User: The target is the L-amino acid N-acyltransferase YncA from Propionispira: MVSIRNFTFKDIAILQKQPTYDKPVEEVKTMIEKWNKKDYQGRYFEMFAITEDQKIKGTVSLYQHTSSAVSIGLEIFLEYYRQGYGFQGEKLALEYAKNLGYKIAAGNVRGDNPASIALQKKLGFEIYREWISPQGQSMYFFIKSLE

The starting design is a 77-residue minibinder: QILLNSLEMKNLVKKQPDEIELVFEDFIRMSRKVYKYYLRKRKEAGDEDVSDEDIEDDDDDDVDVNILKPHVRNVLN

Folding the sequences together gives this model.
């Protein structure tokens, strides 16, 4: 069964296997400590491990922009692509945000990533705005009502 | 520039248009802080493709990239 949970220090070695987290143990430890404060500069922030059978499949995160709105970040580790973990993990995070009282979820997706675009639509997001990133990348800004 | 299809989403935008715009602008501002931090690191490492103009931003002093990078990575490429 897929679930989400906060990271612990037992997860450091697992995280270090991924390029995003290939850094010294003390830096990964500090990162987990900061994630678990559930606050970034006075706004709600939470980082989840997406897990099945005690194995970490990726991450999903929530960051508060207003009193009623969060954005979502999602990363599925390469070896677990196309196995449904993005859908299941993000769905759980959206339900979590709704239970905290948030009314709006938002995300940004690259225009050259049709799998992620389809995933957001499947989760009930709709495109609010098209824009161009500083690197010149086409982007879609998606929103979803949590109620 | 609104590409909403459902009645529910049209109603959400109609009721809270200023809030949705604030979320968009705030997410972009946060993502730009992380992006400029990495541009500075590339320039410090000798990447000549990074200009001084590319990295000038008076808001970069407070970004903690370890917290934010995984959250905004789709914008960072």
């Amino acid at each position: 069964m897929v679930s989400i949970r906060n990271f612990t220090f037992k997860d450091i070695a697992i995280l270090q296997k991924q390029p995003t987290y290939d850094k010294p143990v003390e830096e990964v430890k500090t990162m987990i400590e900061k994630w678990n404060k559930k606050d970034y500069q006075g706004r709600y922030f939470e980082m989840f491990a997406i897990t099945e059978d005690q194995k970490i499949k990726g991450t999903v995160s929530l960051y508060q922009h207003t009193s009623s709105a969060v954005s979502i970040g999602l990363e599925i580790f390469l070896e677990y692509y196309r196995q449904g973990y993005g859908f299941q993990g993000e769905k759980l995070a959206l339900e979590y945000a709704k239970n905290l009282g948030y009314k709006i979820a938002a995300g940004n997706v690259r225009g050259d990533n049709p799998a992620s675009i389809a995933l957001q639509k499947k989760l009930g997001f709709e495109i609010y705005r098209e824009w161009i990133s500083p690197q010149g990348q086409s982007m879609y800004f998606f929103i979803k009502s949590l109620e | 520039q609104i590409l909403l299809n459902s009645l529910e989403m049209k109603n959400l935008v109609k009721k809270q248009p200023d809030e949705i715009e604030l979320v968009f602008e705030d997410f972009i501002r946060m993502s730009r802080k992380v992006y400029k931090y990495y541009l500075r690191k590339r320039k410090e490492a000798g990447d000549e493709d990074v200009s001084d103009e590319d990295i000038e931003d008076d808001d970069d002093d407070d970004v903690d990239v370890n917290i934010l990078k995984p959250h905004v990575r789709n914008v960072l490429n």

How does it sit?

Expert: Helix 1 lies against the target's Glu126 and Ser145, helix 2 crosses strands bearing His65, Trp131 and Phe141, and helix 3 reaches the target's Tyr40, Phe45 and Ser61. All structures and binding outcomes here are computed, not measured.

User: The binder's loop residue Asn74 hydrogen-bonds to the backbone of target Asn108. Does the N74G variant bind less well than the starting design?

Expert: No, it is predicted to bind about as well. Gly74 only grazes the target's Arg110 and Met139, so the hydrogen bond seems dispensable. The starting design remains the running best.

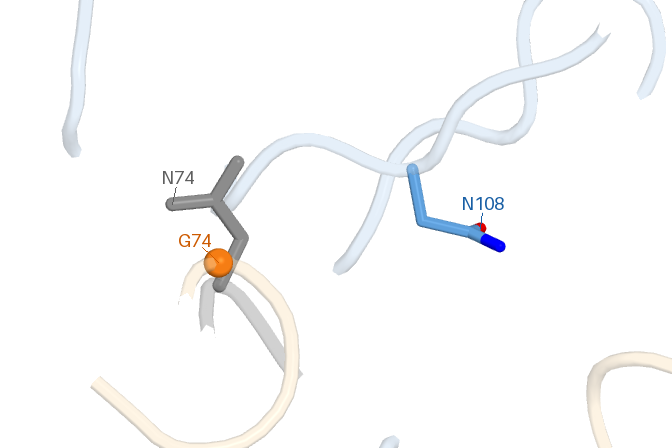
N74G near target Asn108, with the old side chain gray, the new residue orange and the target blue. Throughout, dashed lines are the polar contacts of just the one model drawn; the text counts only contacts that most of the models share.

User: The binder's loop residue Asp64 forms a salt bridge with target Lys34, and meets target Tyr40 through packing and a backbone hydrogen bond. Does the D64R variant lose affinity?

Expert: Yes, predicted affinity falls sharply. Arg64 finds no stable contact and the binder sits differently, plausibly because a positive charge cannot pair with the lysine.

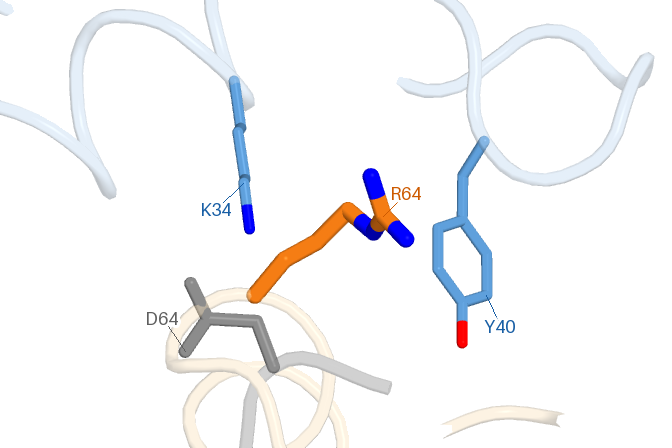
D64R near target Lys34 and Tyr40, with the old binder overlaid on the new pose.

User: Asp26, in binder helix 2, pairs with the target's Arg43 and hydrogen-bonds to its His65. Does D26E outperform the running best at binding?

Expert: No, they are predicted to perform alike. Glu26 keeps both interactions, suggesting room for a longer acid.

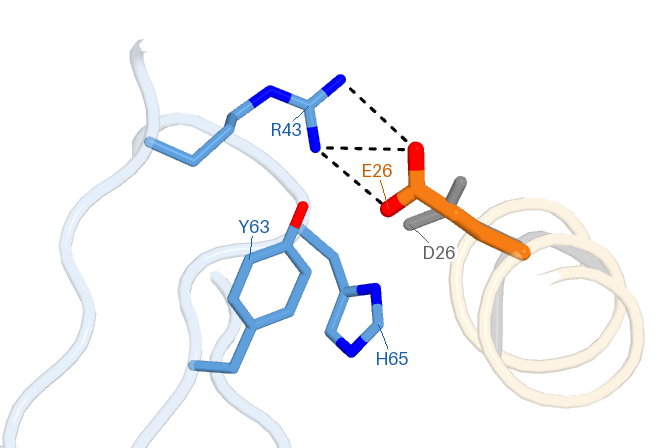
D26E beside target Arg43, Tyr63 and His65.

User: Glu8, in binder helix 1, rests against target Ser145 and hydrogen-bonds to it. Does binding survive E8N intact?

Expert: Yes, modelled binding is essentially intact. Asn8 merely brushes that serine, so the original bond probably adds little.

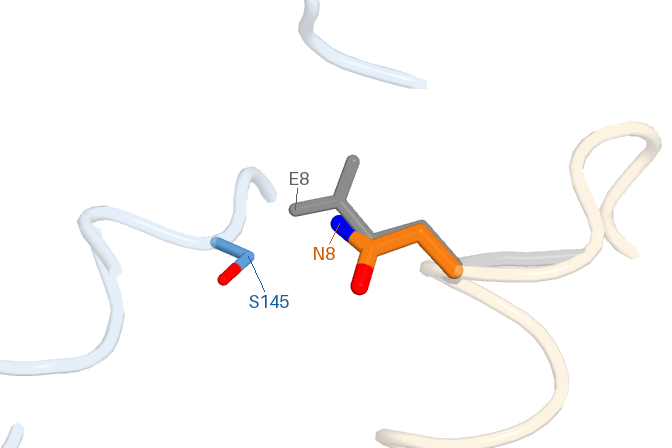
E8N beside target Ser145.

User: Ser31, in binder helix 2, has no lasting target contact. Would you expect S31A to help the binder engage?

Expert: Yes, it is predicted to help, and this variant becomes the running best. Ala31 also lacks a lasting contact, though elsewhere binder Met30 gains target His65 while helix 3 trades some contacts. Alanine may stabilize helix 2; the contacts offer no clear explanation.

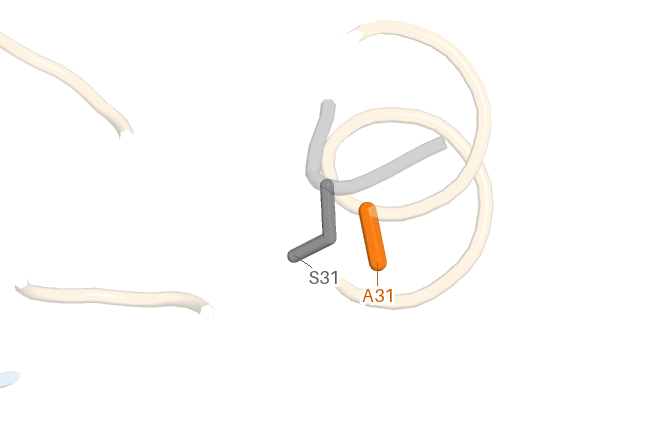
S31A, with no target residue close enough to draw.

User: Met9, in binder helix 1, lies against the target's Glu126 and Ile143, while binder Asn74 contacts the target's Asn108 and Val109. Is binding diminished with M9N and N74G together?

Expert: No, predicted binding is enhanced, and both edits join S31A in the running best. Asn9 hydrogen-bonds to the target backbone at Gly124 and Ser145. Gly74 makes only glancing contacts, but neighboring Val75 gains a backbone-to-backbone bond with target Asn108. The amide may anchor helix 1 while glycine lets the tail settle. N74G alone is neutral on the starting design, but M9N is not isolated, so credit stays with the pair.

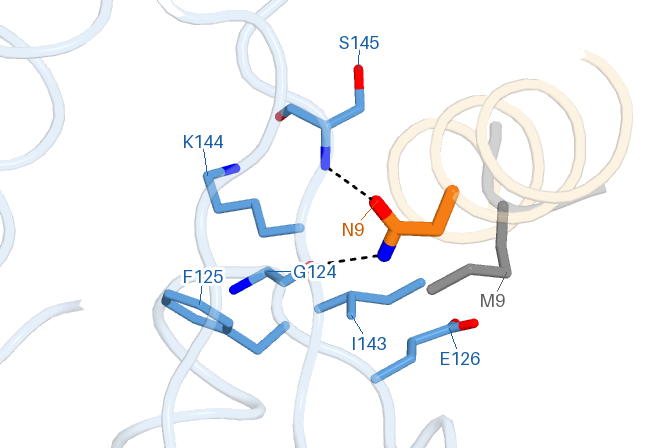
M9N among target Gly124, Glu126, Ile143 and Ser145.

User: Phe24, in binder helix 2, nestles against the target's Arg129, Trp131 and Phe141. Does F24L bind less well than the running best?

Expert: No, computed binding is about equal, and the edit is not kept. Leu24 touches the same residues, so a smaller hydrophobic group apparently suffices.

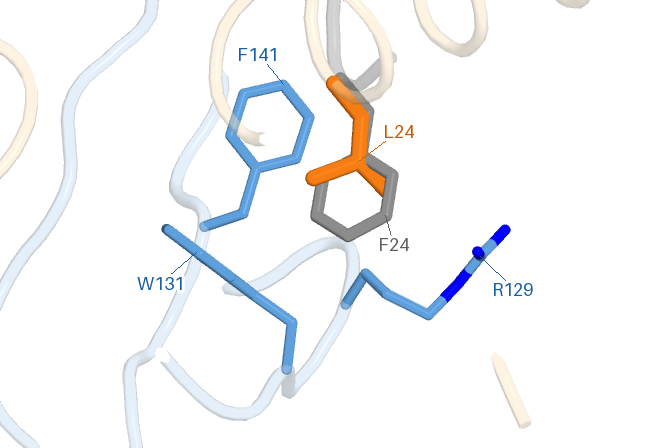
F24L against target Arg129, Trp131 and Phe141.

User: The binder's loop residue Gln16 skims the target's Ser68, Lys103 and Ile104. Does Q16K lose affinity?

Expert: No, predicted affinity is preserved. Lys16 skims the same residues, probably too lightly for its charge to matter.

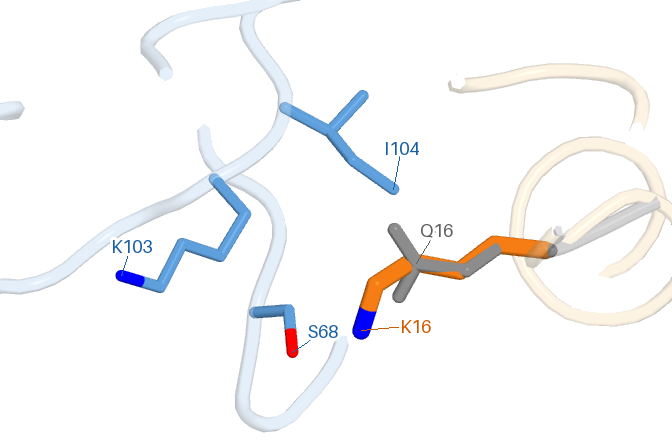
Q16K near target Ser68, Lys103 and Ile104.

User: Ile2, in binder helix 1, has no persistent target contact in the running best. Does I2V outperform that design?

Expert: No, it is predicted to underperform. Val2 grazes the target's Ile127 and Tyr128, and binder Phe27, Met30 and Leu68 lose some packing. The local contacts do not explain the decline.

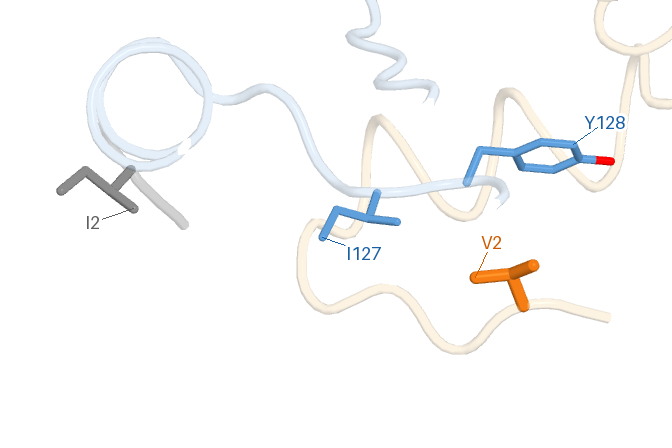
I2V near target Ile127 and Tyr128, with the old binder overlaid on the new pose.

User: Phe27, in binder helix 2, sits among the target's His65, Ser71, Ala106, Asn108 and Phe141. Pro70, in binder helix 3, touches target Gly73. Does binding survive F27K with P70K intact?

Expert: No, predicted binding weakens greatly, and no reliable pose emerges. Burying a charge in place of the ring is probably costly, though either edit could contribute.

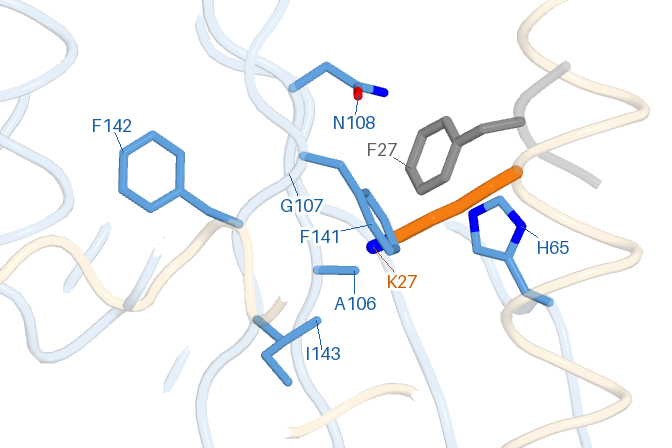
F27K overlaid on the earlier pose, near target His65, Ala106, Asn108 and Phe141.

User: Would you expect P70Q, replacing just that proline beside target Gly73, to help engagement?

Expert: No, it is expected to hinder it. Gln70 hydrogen-bonds and packs with target Tyr21, but binder Phe27 loses some packing and binder Lys69 approaches the like-charged target Lys23. Proline's compact ring may seat helix 3 better.

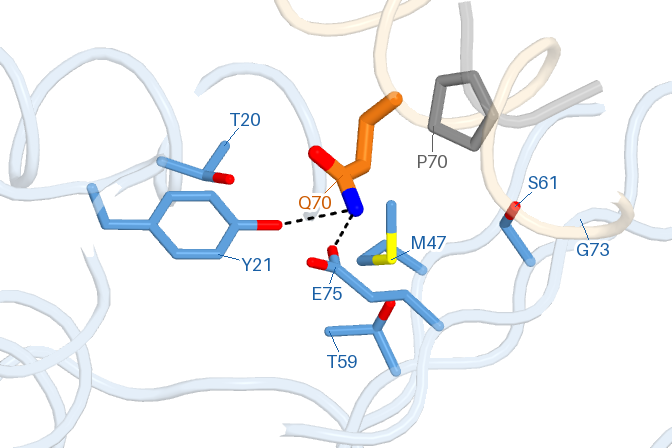
P70Q near target Tyr21, Met47 and Gly73.

User: The binder's loop residue Asp61 has no regular target contact, unlike the enclosed Phe27. Is binding diminished with F27K and D61Q?

Expert: Yes, predicted binding is greatly diminished, and the binder cannot be placed reliably. Both variants containing F27K fare badly, which casts suspicion on that lysine without isolating it.

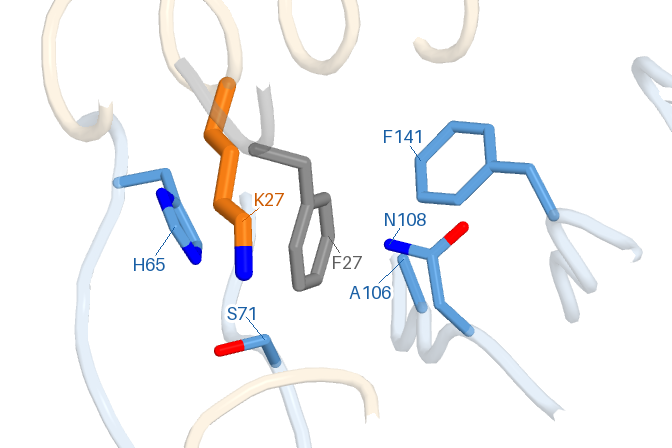
F27K among target His65, Ser71, Ala106, Asn108 and Phe141.

User: Met30, in binder helix 2, leans on the target's Tyr63 and His65. Does M30I bind less well than the running best?

Expert: No, about as well in the prediction, so the running best stands. Ile30 retains only the tyrosine contact, which seems enough.

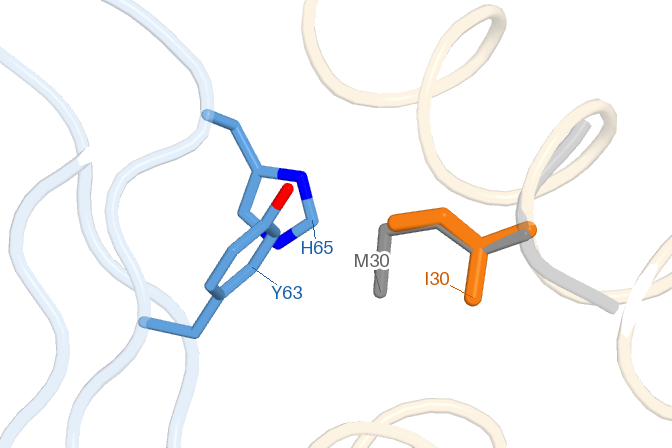
M30I beside target Tyr63 and His65.

User: Tyr35, in binder helix 2, covers the target's loop residues Pro134 and Gln135. Does Y35D lose affinity?

Expert: Yes, the computed loss is large. The pose changes, with Asp35 hydrogen-bonding to the target's Thr66 and Ser68 instead. A small acid probably cannot replace a ring lying against proline.

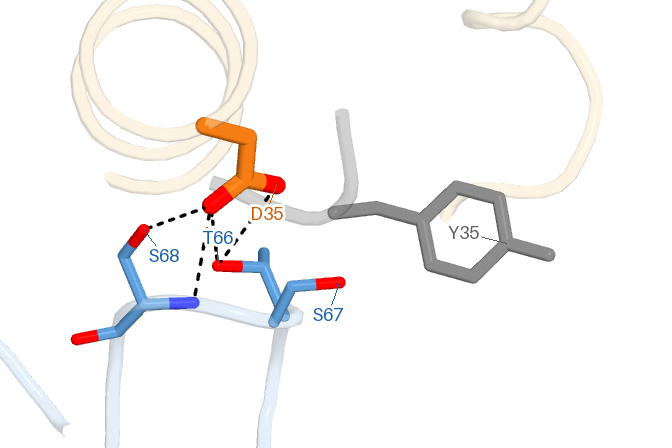
Y35D near target Thr66, Ser67 and Ser68, with the old binder overlaid on the new pose.

User: Binder Phe24 meets the target's Arg129, Trp131 and Phe141, and Ile67, in binder helix 3, meets the target's Tyr40 and Phe45. Does F24W with I67T outperform the running best?

Expert: No, it is predicted to underperform badly, with no dependable pose. Tryptophan may crowd its site, or threonine may be too polar for its aromatic neighbors; their effects cannot be separated.

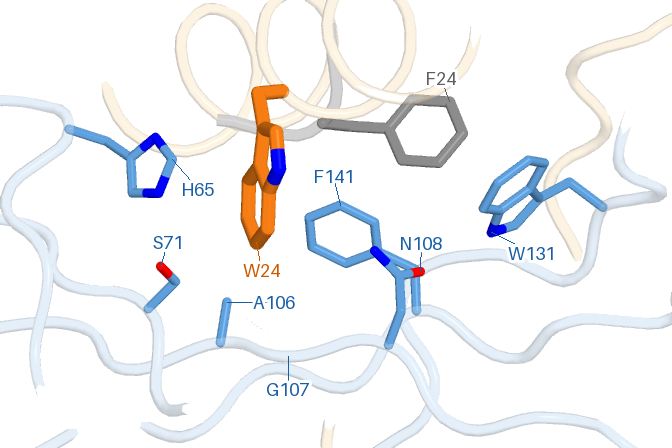
F24W near target His65, Trp131 and Phe141.

User: Binder Asp64 still holds the target's Lys34 and Tyr40. Does binding survive D64I intact?

Expert: No, modelled binding weakens severely, leaving no trustworthy pose. Isoleucine, like arginine, removes the carboxylate, suggesting that the salt bridge or aspartate's influence on loop shape matters.

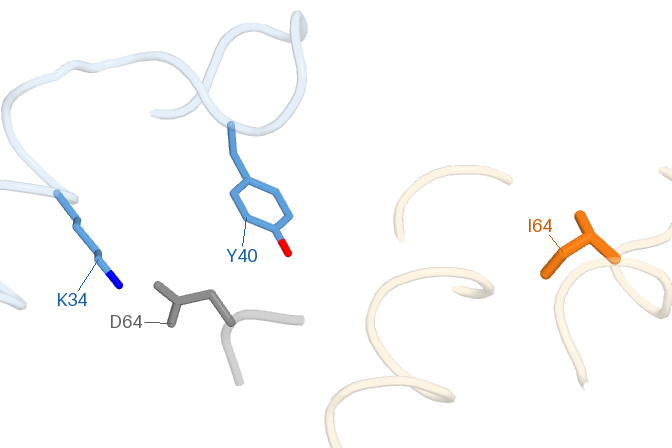
D64I overlaid on the earlier pose, near target Lys34 and Tyr40.

User: Which design is best overall?

Expert: The one carrying M9N, S31A and N74G, predicted to bind far better than the start: QILLNSLENKNLVKKQPDEIELVFEDFIRMARKVYKYYLRKRKEAGDEDVSDEDIEDDDDDDVDVNILKPHVRGVLN

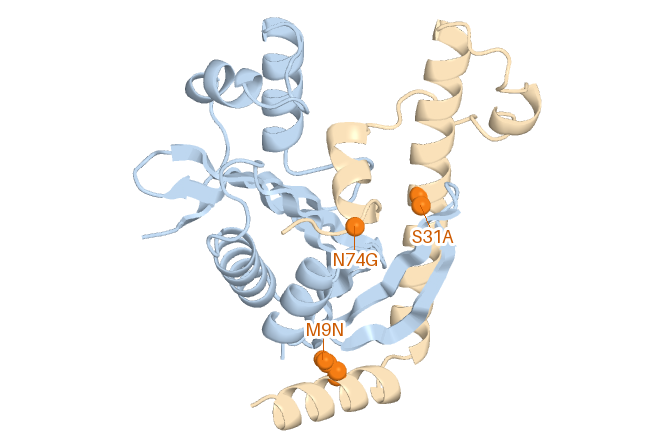
The final complex, target pale blue and binder pale orange, with changed side chains as orange spheres.

User: What does this target want from a binder?

Expert: The predictions favor a hydrophobic face on binder helix 2: phenylalanine or leucine at 24, Phe27, methionine or isoleucine at 30, Tyr35, and a small Ala31, which in the final design touches the target's Trp131 and Pro134. Binder Pro70 and probably Ile67 seat helix 3, where the unedited His71 hydrogen-bonds to the target's Ser61 and Ser71.

Around that core, they favor Asp64 facing target Lys34, either acid at 26 facing target Arg43, and Asn9 bonding to the target backbone, together with a flexible Gly74. Binder positions 8 and 16 look tolerant. The predictions argue against arginine or isoleucine at 64, aspartate at 35, glutamine at 70, valine at 2, F24W combined with I67T, and probably lysine at 27.